Engineer: A helical tryptophan, next to an aspartate and near a loop rich in acidic residues, marks this site on VacJ from Bacteroidota. The binder is a nanobody.

The target sequence: MEPIPYYYESINRNAILVKPRKPFFKWLNEVFKDEAPVTSMEENNLYLVREMASNEDVEKWVSKNFESIFTNELNDWCTNEDEWPAQRTYKLFKEWFNIEIHSMILDLEEEPVLKE

The starting design: QWQLVESGGGLVQAGGSLRLSCTASGFIFRLKDMGWYRQTAGNEREWVAFIDFEDEIFYADSVKGRFTISRDNAKNTVYLQMNSLKPEDTAVYYCAARHLRRRGENPLKYYWGQGTPVTVSS

Numbering runs sequentially along each chain, with no antibody scheme. What is the evidence here?

Analyst: Every structure and outcome is computed, with each effect judged from a predicted interface and nothing measured in a lab.

Engineer: What happens to affinity in the first step, when p.Leu31Lys/p.Arg101Tyr/p.Arg102Phe/p.Tyr110Asn enters the binder?

Analyst: Predicted affinity falls sharply, so the starting design stays. In CDR3, Arg102 originally forms salt bridges with target Glu73 and Asp76, and Tyr110 hydrogen-bonds to target Glu35. Binder Leu31 and Arg101 only graze the surface. The variant has no reliable placement, so the loss cannot be pinned on one replacement.

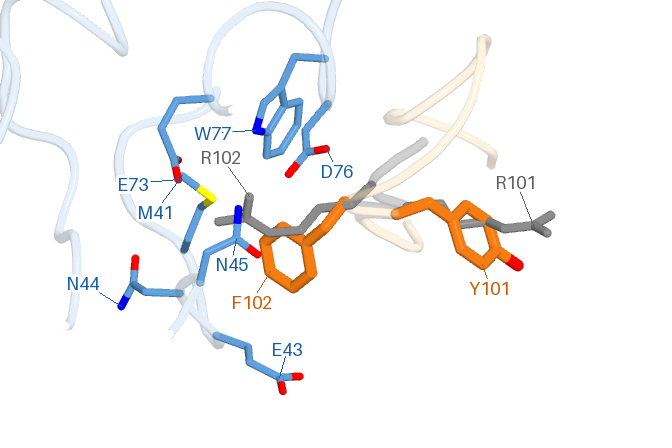
Binder p.Arg102Phe/p.Arg101Tyr, with old side chains gray, new ones orange, and target residues including Glu73, Asp76 and Trp77 blue. Each close-up shows one of several predicted models, with close polar atoms joined by dashes; the text counts only contacts that most of the models share.

Engineer: How does p.Arg98Leu/p.Arg101Asn/p.Arg102Pro affect the thermodynamic favourability of binding?

Analyst: It goes far down in the prediction, and the set is dropped. Besides the Arg102 salt bridges, the binder gives up the Arg98 side chain, which hydrogen-bonds to the backbone of target Ala36 and Pro37. Leucine cannot supply those bonds, though without a dependable structure that explanation is tentative.

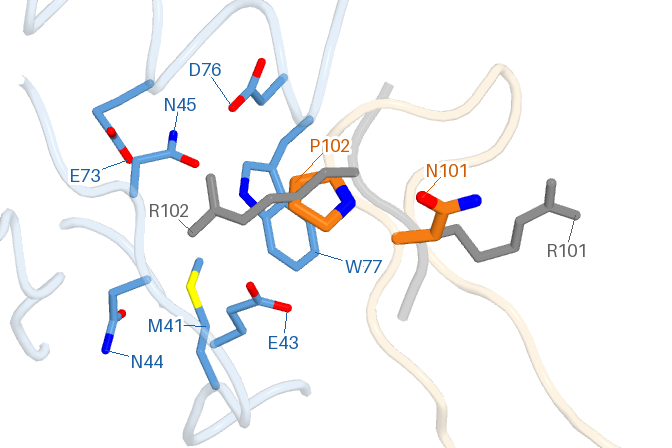
Binder p.Arg102Pro/p.Arg101Asn beside target Glu73, Asp76 and Trp77.

Engineer: Does p.Arg103Gly compromise binding?

Analyst: No, it's a predicted improvement, and becomes the best design so far. This CDR3 arginine hydrogen-bonds to target Asn72 and forms a salt bridge with target Asp76. Glycine keeps only the backbone-to-backbone hydrogen bond with Asp76. Lost contacts don't explain a gain, but glycine may let the loop turn with less strain.

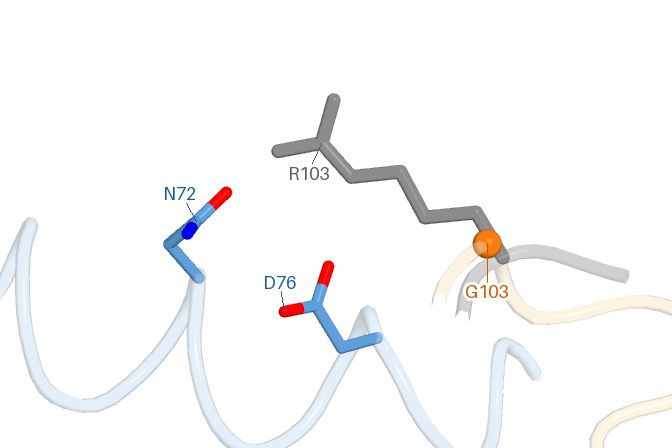
Binder p.Arg103Gly with target Asn72 and Asp76.

Engineer: True or false: with p.Leu108Pro, the binder no longer binds as well as the best design so far.

Analyst: True, it is predicted to bind far less well, so leucine stays. Leu108 in CDR3 rests against target Phe32 and Glu35, whereas the proline variant cannot be placed with confidence. Proline probably shortens the hydrophobic reach, and may also distort the loop.

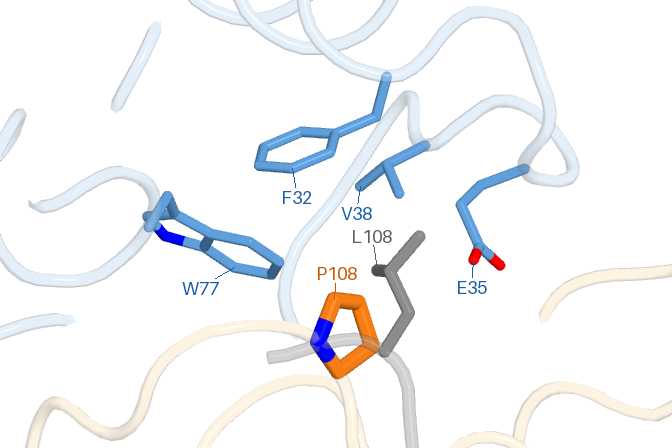
Binder p.Leu108Pro with target Phe32, Glu35, Val38 and Trp77.

Engineer: What happens to affinity with p.Arg98Tyr?

Analyst: Computed affinity falls steeply, and arginine is retained. No convincing complex emerges. Arginine offers several hydrogen-bond donors to the backbone of target Ala36 and Pro37, and a rigid tyrosine ring probably cannot reproduce that arrangement. Here the loss belongs to binder position 98 alone.

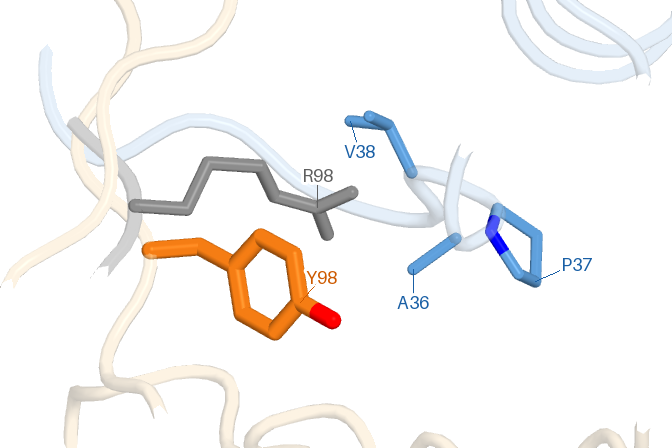
Binder p.Arg98Tyr with target Ala36, Pro37 and Val38.

Engineer: How is the favourability of binding affected by p.Glu54Leu/p.Arg98Leu/p.Tyr110Phe?

Analyst: It is predicted to go down greatly, and none of these is kept. Glu54 in CDR2 only brushes target Ser40, while phenylalanine at binder 110 lacks the hydroxyl that bonds to target Glu35. The new binding geometry is uncertain. Given the previous step, losing binder Arg98 is the leading suspect.

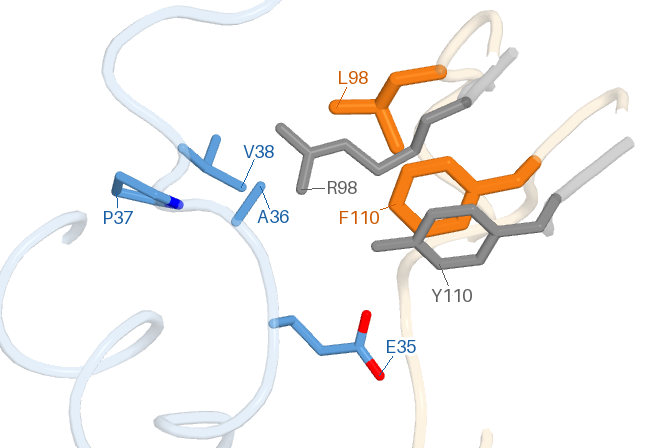
Binder p.Arg98Leu/p.Tyr110Phe along target Glu35 to Val38.

Engineer: Does p.Phe58Asn compromise binding?

Analyst: No, modelled binding improves, and the replacement carries forward. Phe58 in CDR2 lies against target Pro37 and Thr39, while asparagine touches only Pro37. A smaller polar group may suit this spot better than an aromatic ring, although the contacts themselves show no reason for the gain.

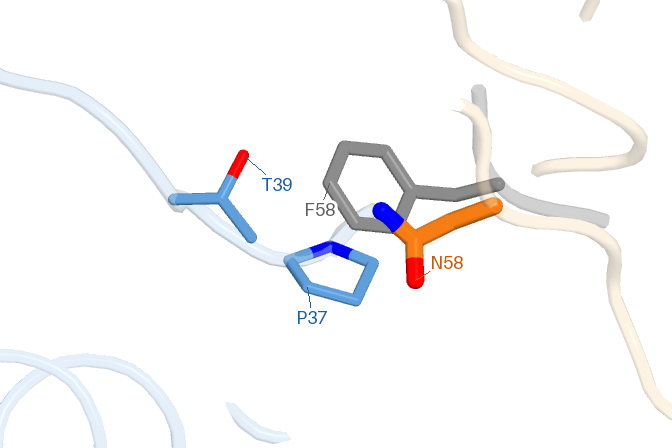
Binder p.Phe58Asn with target Pro37 and Thr39.

Engineer: True or false: p.Phe53Asn/p.Arg98Thr/p.Arg102Met/p.Gly104Phe leaves the binder binding less well.

Analyst: True, predicted binding is far weaker, and the set is discarded. It removes the binder's Phe53 ring from target Ser40, Met41 and Glu42, along with the Arg98 hydrogen bonds and Arg102 salt bridges. It also adds bulk where Gly104 skims target Asp76. With no trustworthy placement, these effects cannot be separated.

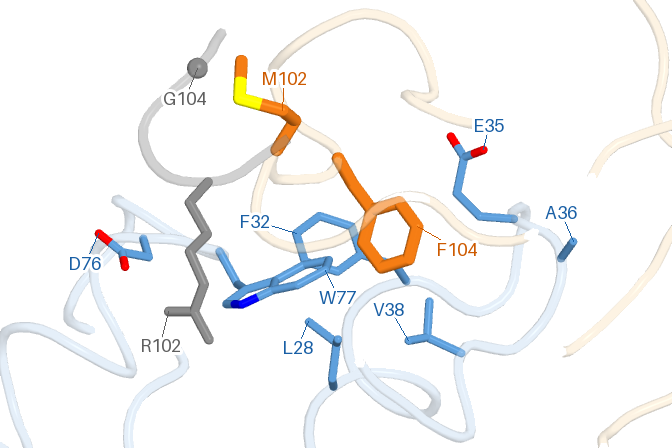
Binder p.Arg102Met/p.Gly104Phe with target residues including Phe32, Asp76 and Trp77.

Engineer: What happens to affinity when p.Asn58Asp is introduced?

Analyst: Predicted affinity falls, so asparagine stays. Both side chains sit against target Pro37 and have nearly the same shape, which points to charge. An added carboxylate may be unwelcome near a target loop carrying Asp34, Glu35 and Glu42.

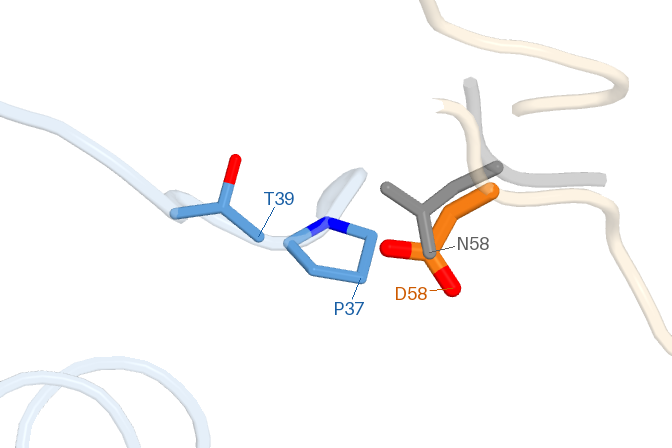
Binder p.Asn58Asp with target Pro37 and Thr39.

Engineer: How does p.Arg30Ser/p.Arg101Asn/p.Arg102Pro/p.Tyr110Phe affect the favourability of binding?

Analyst: It goes up in the prediction, making this the best design so far. Binder Ser30 and Asn101 make no lasting contact. Pro102 gives up arginine's salt bridges and its bond to the target Glu43 backbone, but still nestles against target Asp76 and Trp77. Phe110 stays against target Glu35 without a hydrogen bond.

Proline may stiffen CDR3 in a useful shape, though no replacement earns sole credit. The same changes at 101 and 102 fare badly in the earlier set with p.Arg98Leu, which again casts suspicion on losing Arg98.

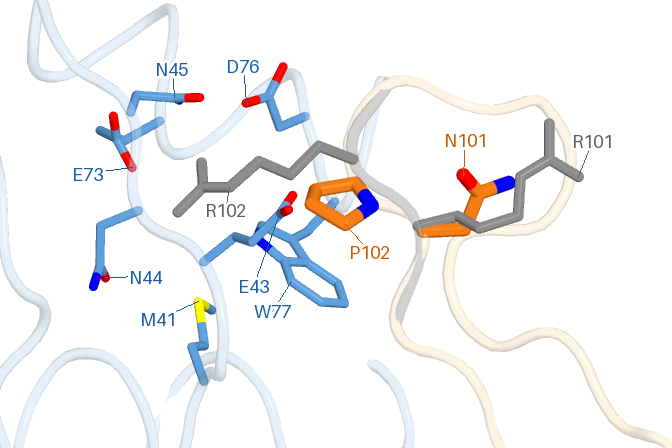
Binder p.Arg102Pro/p.Arg101Asn near target Glu43, Asp76 and Trp77.

Engineer: Does p.Lys32Thr/p.Glu105Pro/p.Lys109Gln compromise binding?

Analyst: No, it's a computed improvement, and all three are kept. Binder position 32 in CDR1 and positions 105 and 109 in CDR3 have no persistent target contact before or after. Elsewhere, binder Glu54 gains a hydrogen bond to target Ser40. The benefit is presumably indirect, perhaps through loop shape.

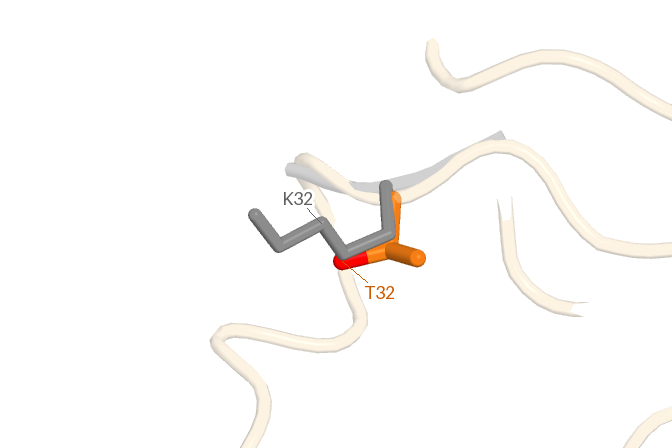
Binder p.Lys32Thr, with no target residue near enough to draw.

Engineer: True or false: with p.Phe53Gly/p.Glu56Thr/p.Pro107Leu, the binder no longer binds as well.

Analyst: True, it is expected to bind much less well, and the set is rejected. Glycine removes the ring covering target Ser40 to Glu42, and leucine replaces a compact proline lodged against target Phe32 and Trp77. Binder Glu56 hardly reaches target Thr39, so the other two are likelier causes, but there is no reliable complex to check.

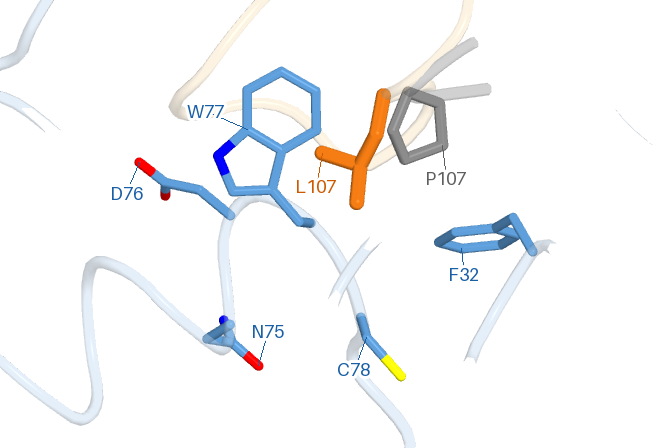
Binder p.Pro107Leu with target residues including Phe32 and Trp77.

Engineer: What happens to affinity with p.Glu54Asn/p.Pro102Arg/p.Leu108Tyr?

Analyst: Modelled affinity falls a long way, and nothing carries forward. Binder Asn54 keeps the hydrogen bond to target Ser40, Arg102 regains a salt bridge with target Asp76, and Tyr108 additionally reaches target Val38. However, binder Tyr37 loses its bond to the target Ala36 backbone, and Leu100 leaves target Met41. The larger side chains may shift how the binder sits.

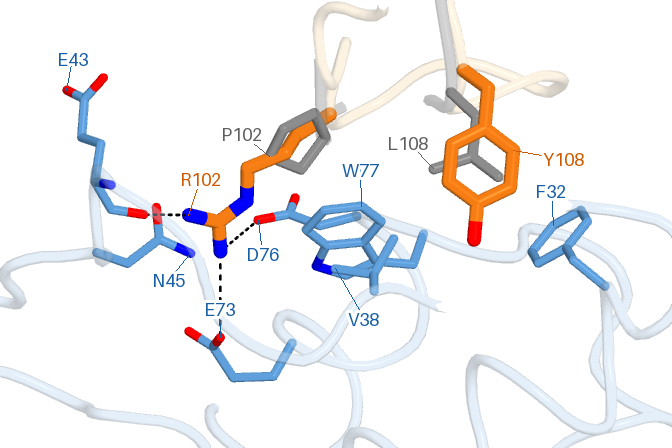
Binder p.Pro102Arg/p.Leu108Tyr with target Phe32, Val38, Asp76 and Trp77.

Engineer: How is the favourability of binding affected by p.Phe110Tyr?

Analyst: It is essentially unaffected in the prediction, so phenylalanine stays. Tyrosine hydrogen-bonds to target Glu35, where phenylalanine simply leans on it. The bond may only repay the cost of stripping water from both partners.

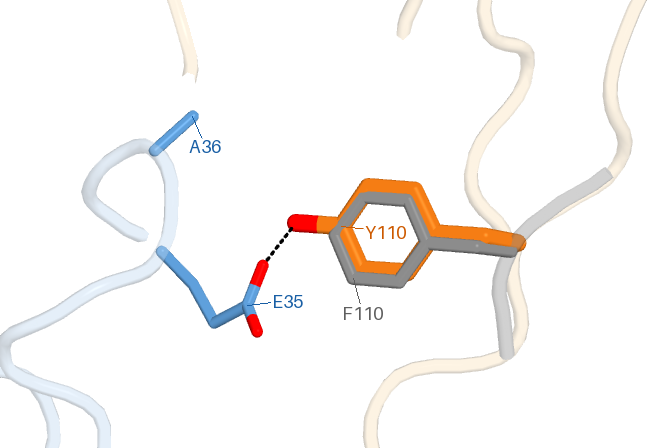
Binder p.Phe110Tyr with target Glu35 and Ala36.

Engineer: Does p.Glu56Ser/p.Pro102Tyr/p.Gly103Arg/p.Phe110Asn compromise binding?

Analyst: Yes, predicted binding suffers severely, and the set is dropped. Binder Tyr102 adds a hydrogen bond to target Asn45, Arg103 recovers its contacts with target Asn72 and Asp76, and Ser56 remains marginal. But Asn110 scarcely meets target Glu35, and the bonds from binder Tyr37 to target Ala36 and binder Glu54 to target Ser40 disappear. The new polar contacts apparently cannot offset a poorer fit along the target loop.

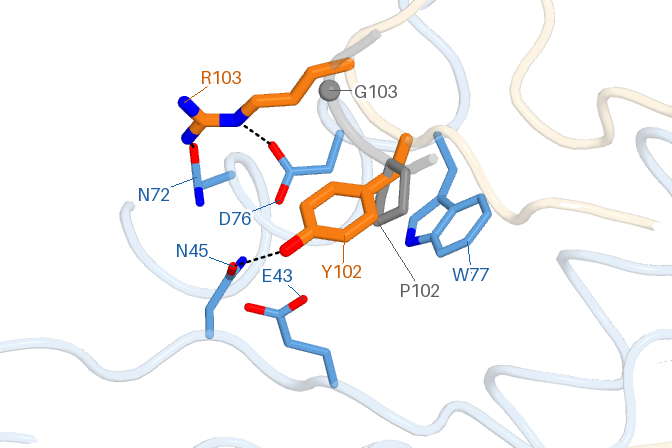
Binder p.Pro102Tyr/p.Gly103Arg with target Asn45, Asn72, Asp76 and Trp77.

Engineer: True or false: p.Pro102Met/p.Gly103His/p.Pro107Arg leaves the binder binding less well.

Analyst: True, by a wide predicted margin, so the best design so far stands. Both binder prolines contact target Trp77, and the glycine backbone bonds to target Asp76. The variant has no well-defined position on the target. Replacing all three plausibly changes the loop's shape as well as its packing.

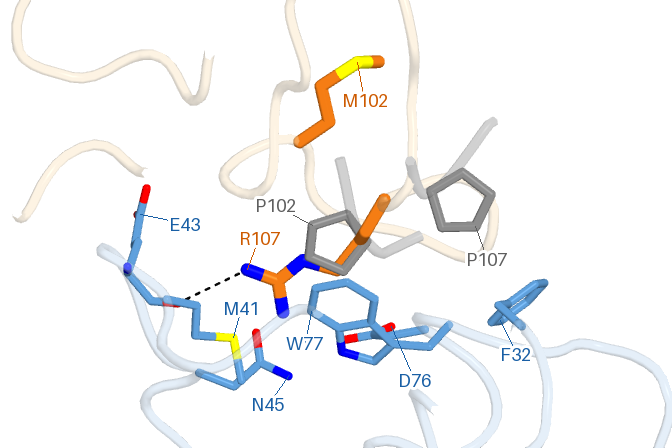
Binder p.Pro107Arg/p.Pro102Met with target Phe32, Met41, Asp76 and Trp77.

Engineer: What happens to affinity with p.Pro102Leu?

Analyst: Predicted affinity falls sharply, and proline is retained. Leucine still meets target Trp77 but trades Asp76 for Met41, while binder Arg98 picks up target Val38. Binder Tyr37 and Glu54 again lose their bonds to target Ala36 and Ser40. Hydrophobicity alone seems insufficient, and proline's ring may hold the loop so that the rest of the interface lines up.

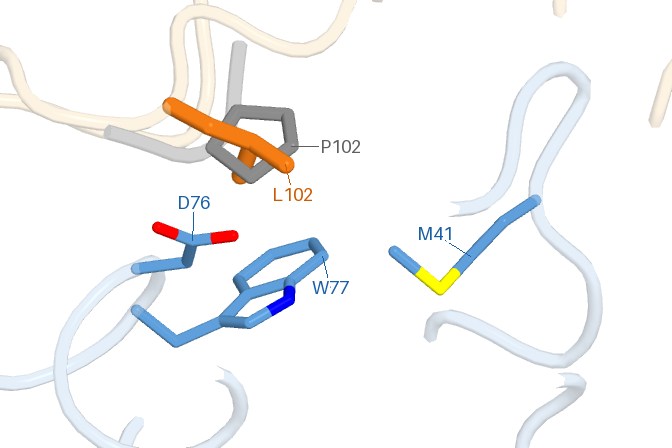
Binder p.Pro102Leu with target Met41, Asp76 and Trp77.

Engineer: Which design is best overall?

Analyst: The one carrying p.Arg30Ser/p.Lys32Thr/p.Phe58Asn/p.Arg101Asn/p.Arg102Pro/p.Arg103Gly/p.Glu105Pro/p.Lys109Gln/p.Tyr110Phe. It is predicted to bind far better than the start, with a confidently modelled interface.

Its sequence: QWQLVESGGGLVQAGGSLRLSCTASGFIFSLTDMGWYRQTAGNEREWVAFIDFEDEINYADSVKGRFTISRDNAKNTVYLQMNSLKPEDTAVYYCAARHLNPGGPNPLQFYWGQGTPVTVSS

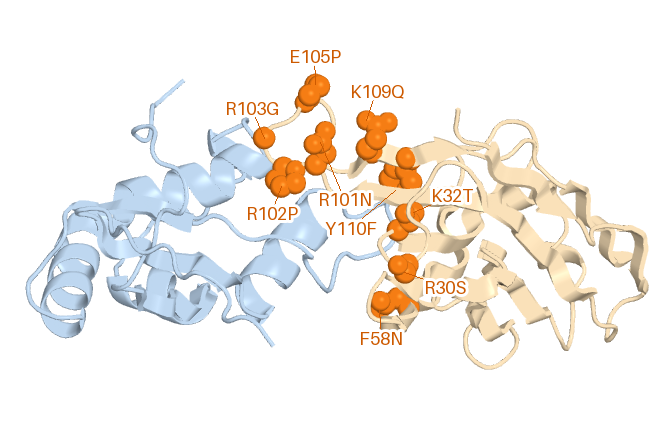
The final complex, with the target pale blue, the binder pale orange, and side chains that differ from the start as orange spheres.

Engineer: What does this target want from a binder?

Analyst: The predictions favour Arg98 to grip the backbone of target Ala36 and Pro37, since every variant lacking it fares far worse. Around target Trp77 and Phe32, they favour nonpolar CDR3 residues: Pro102 and Leu108, each supported by a single replacement, and Pro107, changed only in combinations. Glycine is preferred to arginine at binder 103, neutral asparagine suits 58, and either phenylalanine or tyrosine serves at 110.

Binder Phe53 covers target Ser40 to Glu42, though its contribution is never isolated. The binder's framework Tyr37 and Trp47, with Phe50, Asp52 and Leu100, also line the interface but go untested.

The predictions argue against aspartate at binder 58, proline at 108 and leucine at 102. They also caution against adding arginines merely because the target is acidic, as loop fit appears to matter more than salt bridges to target Asp76.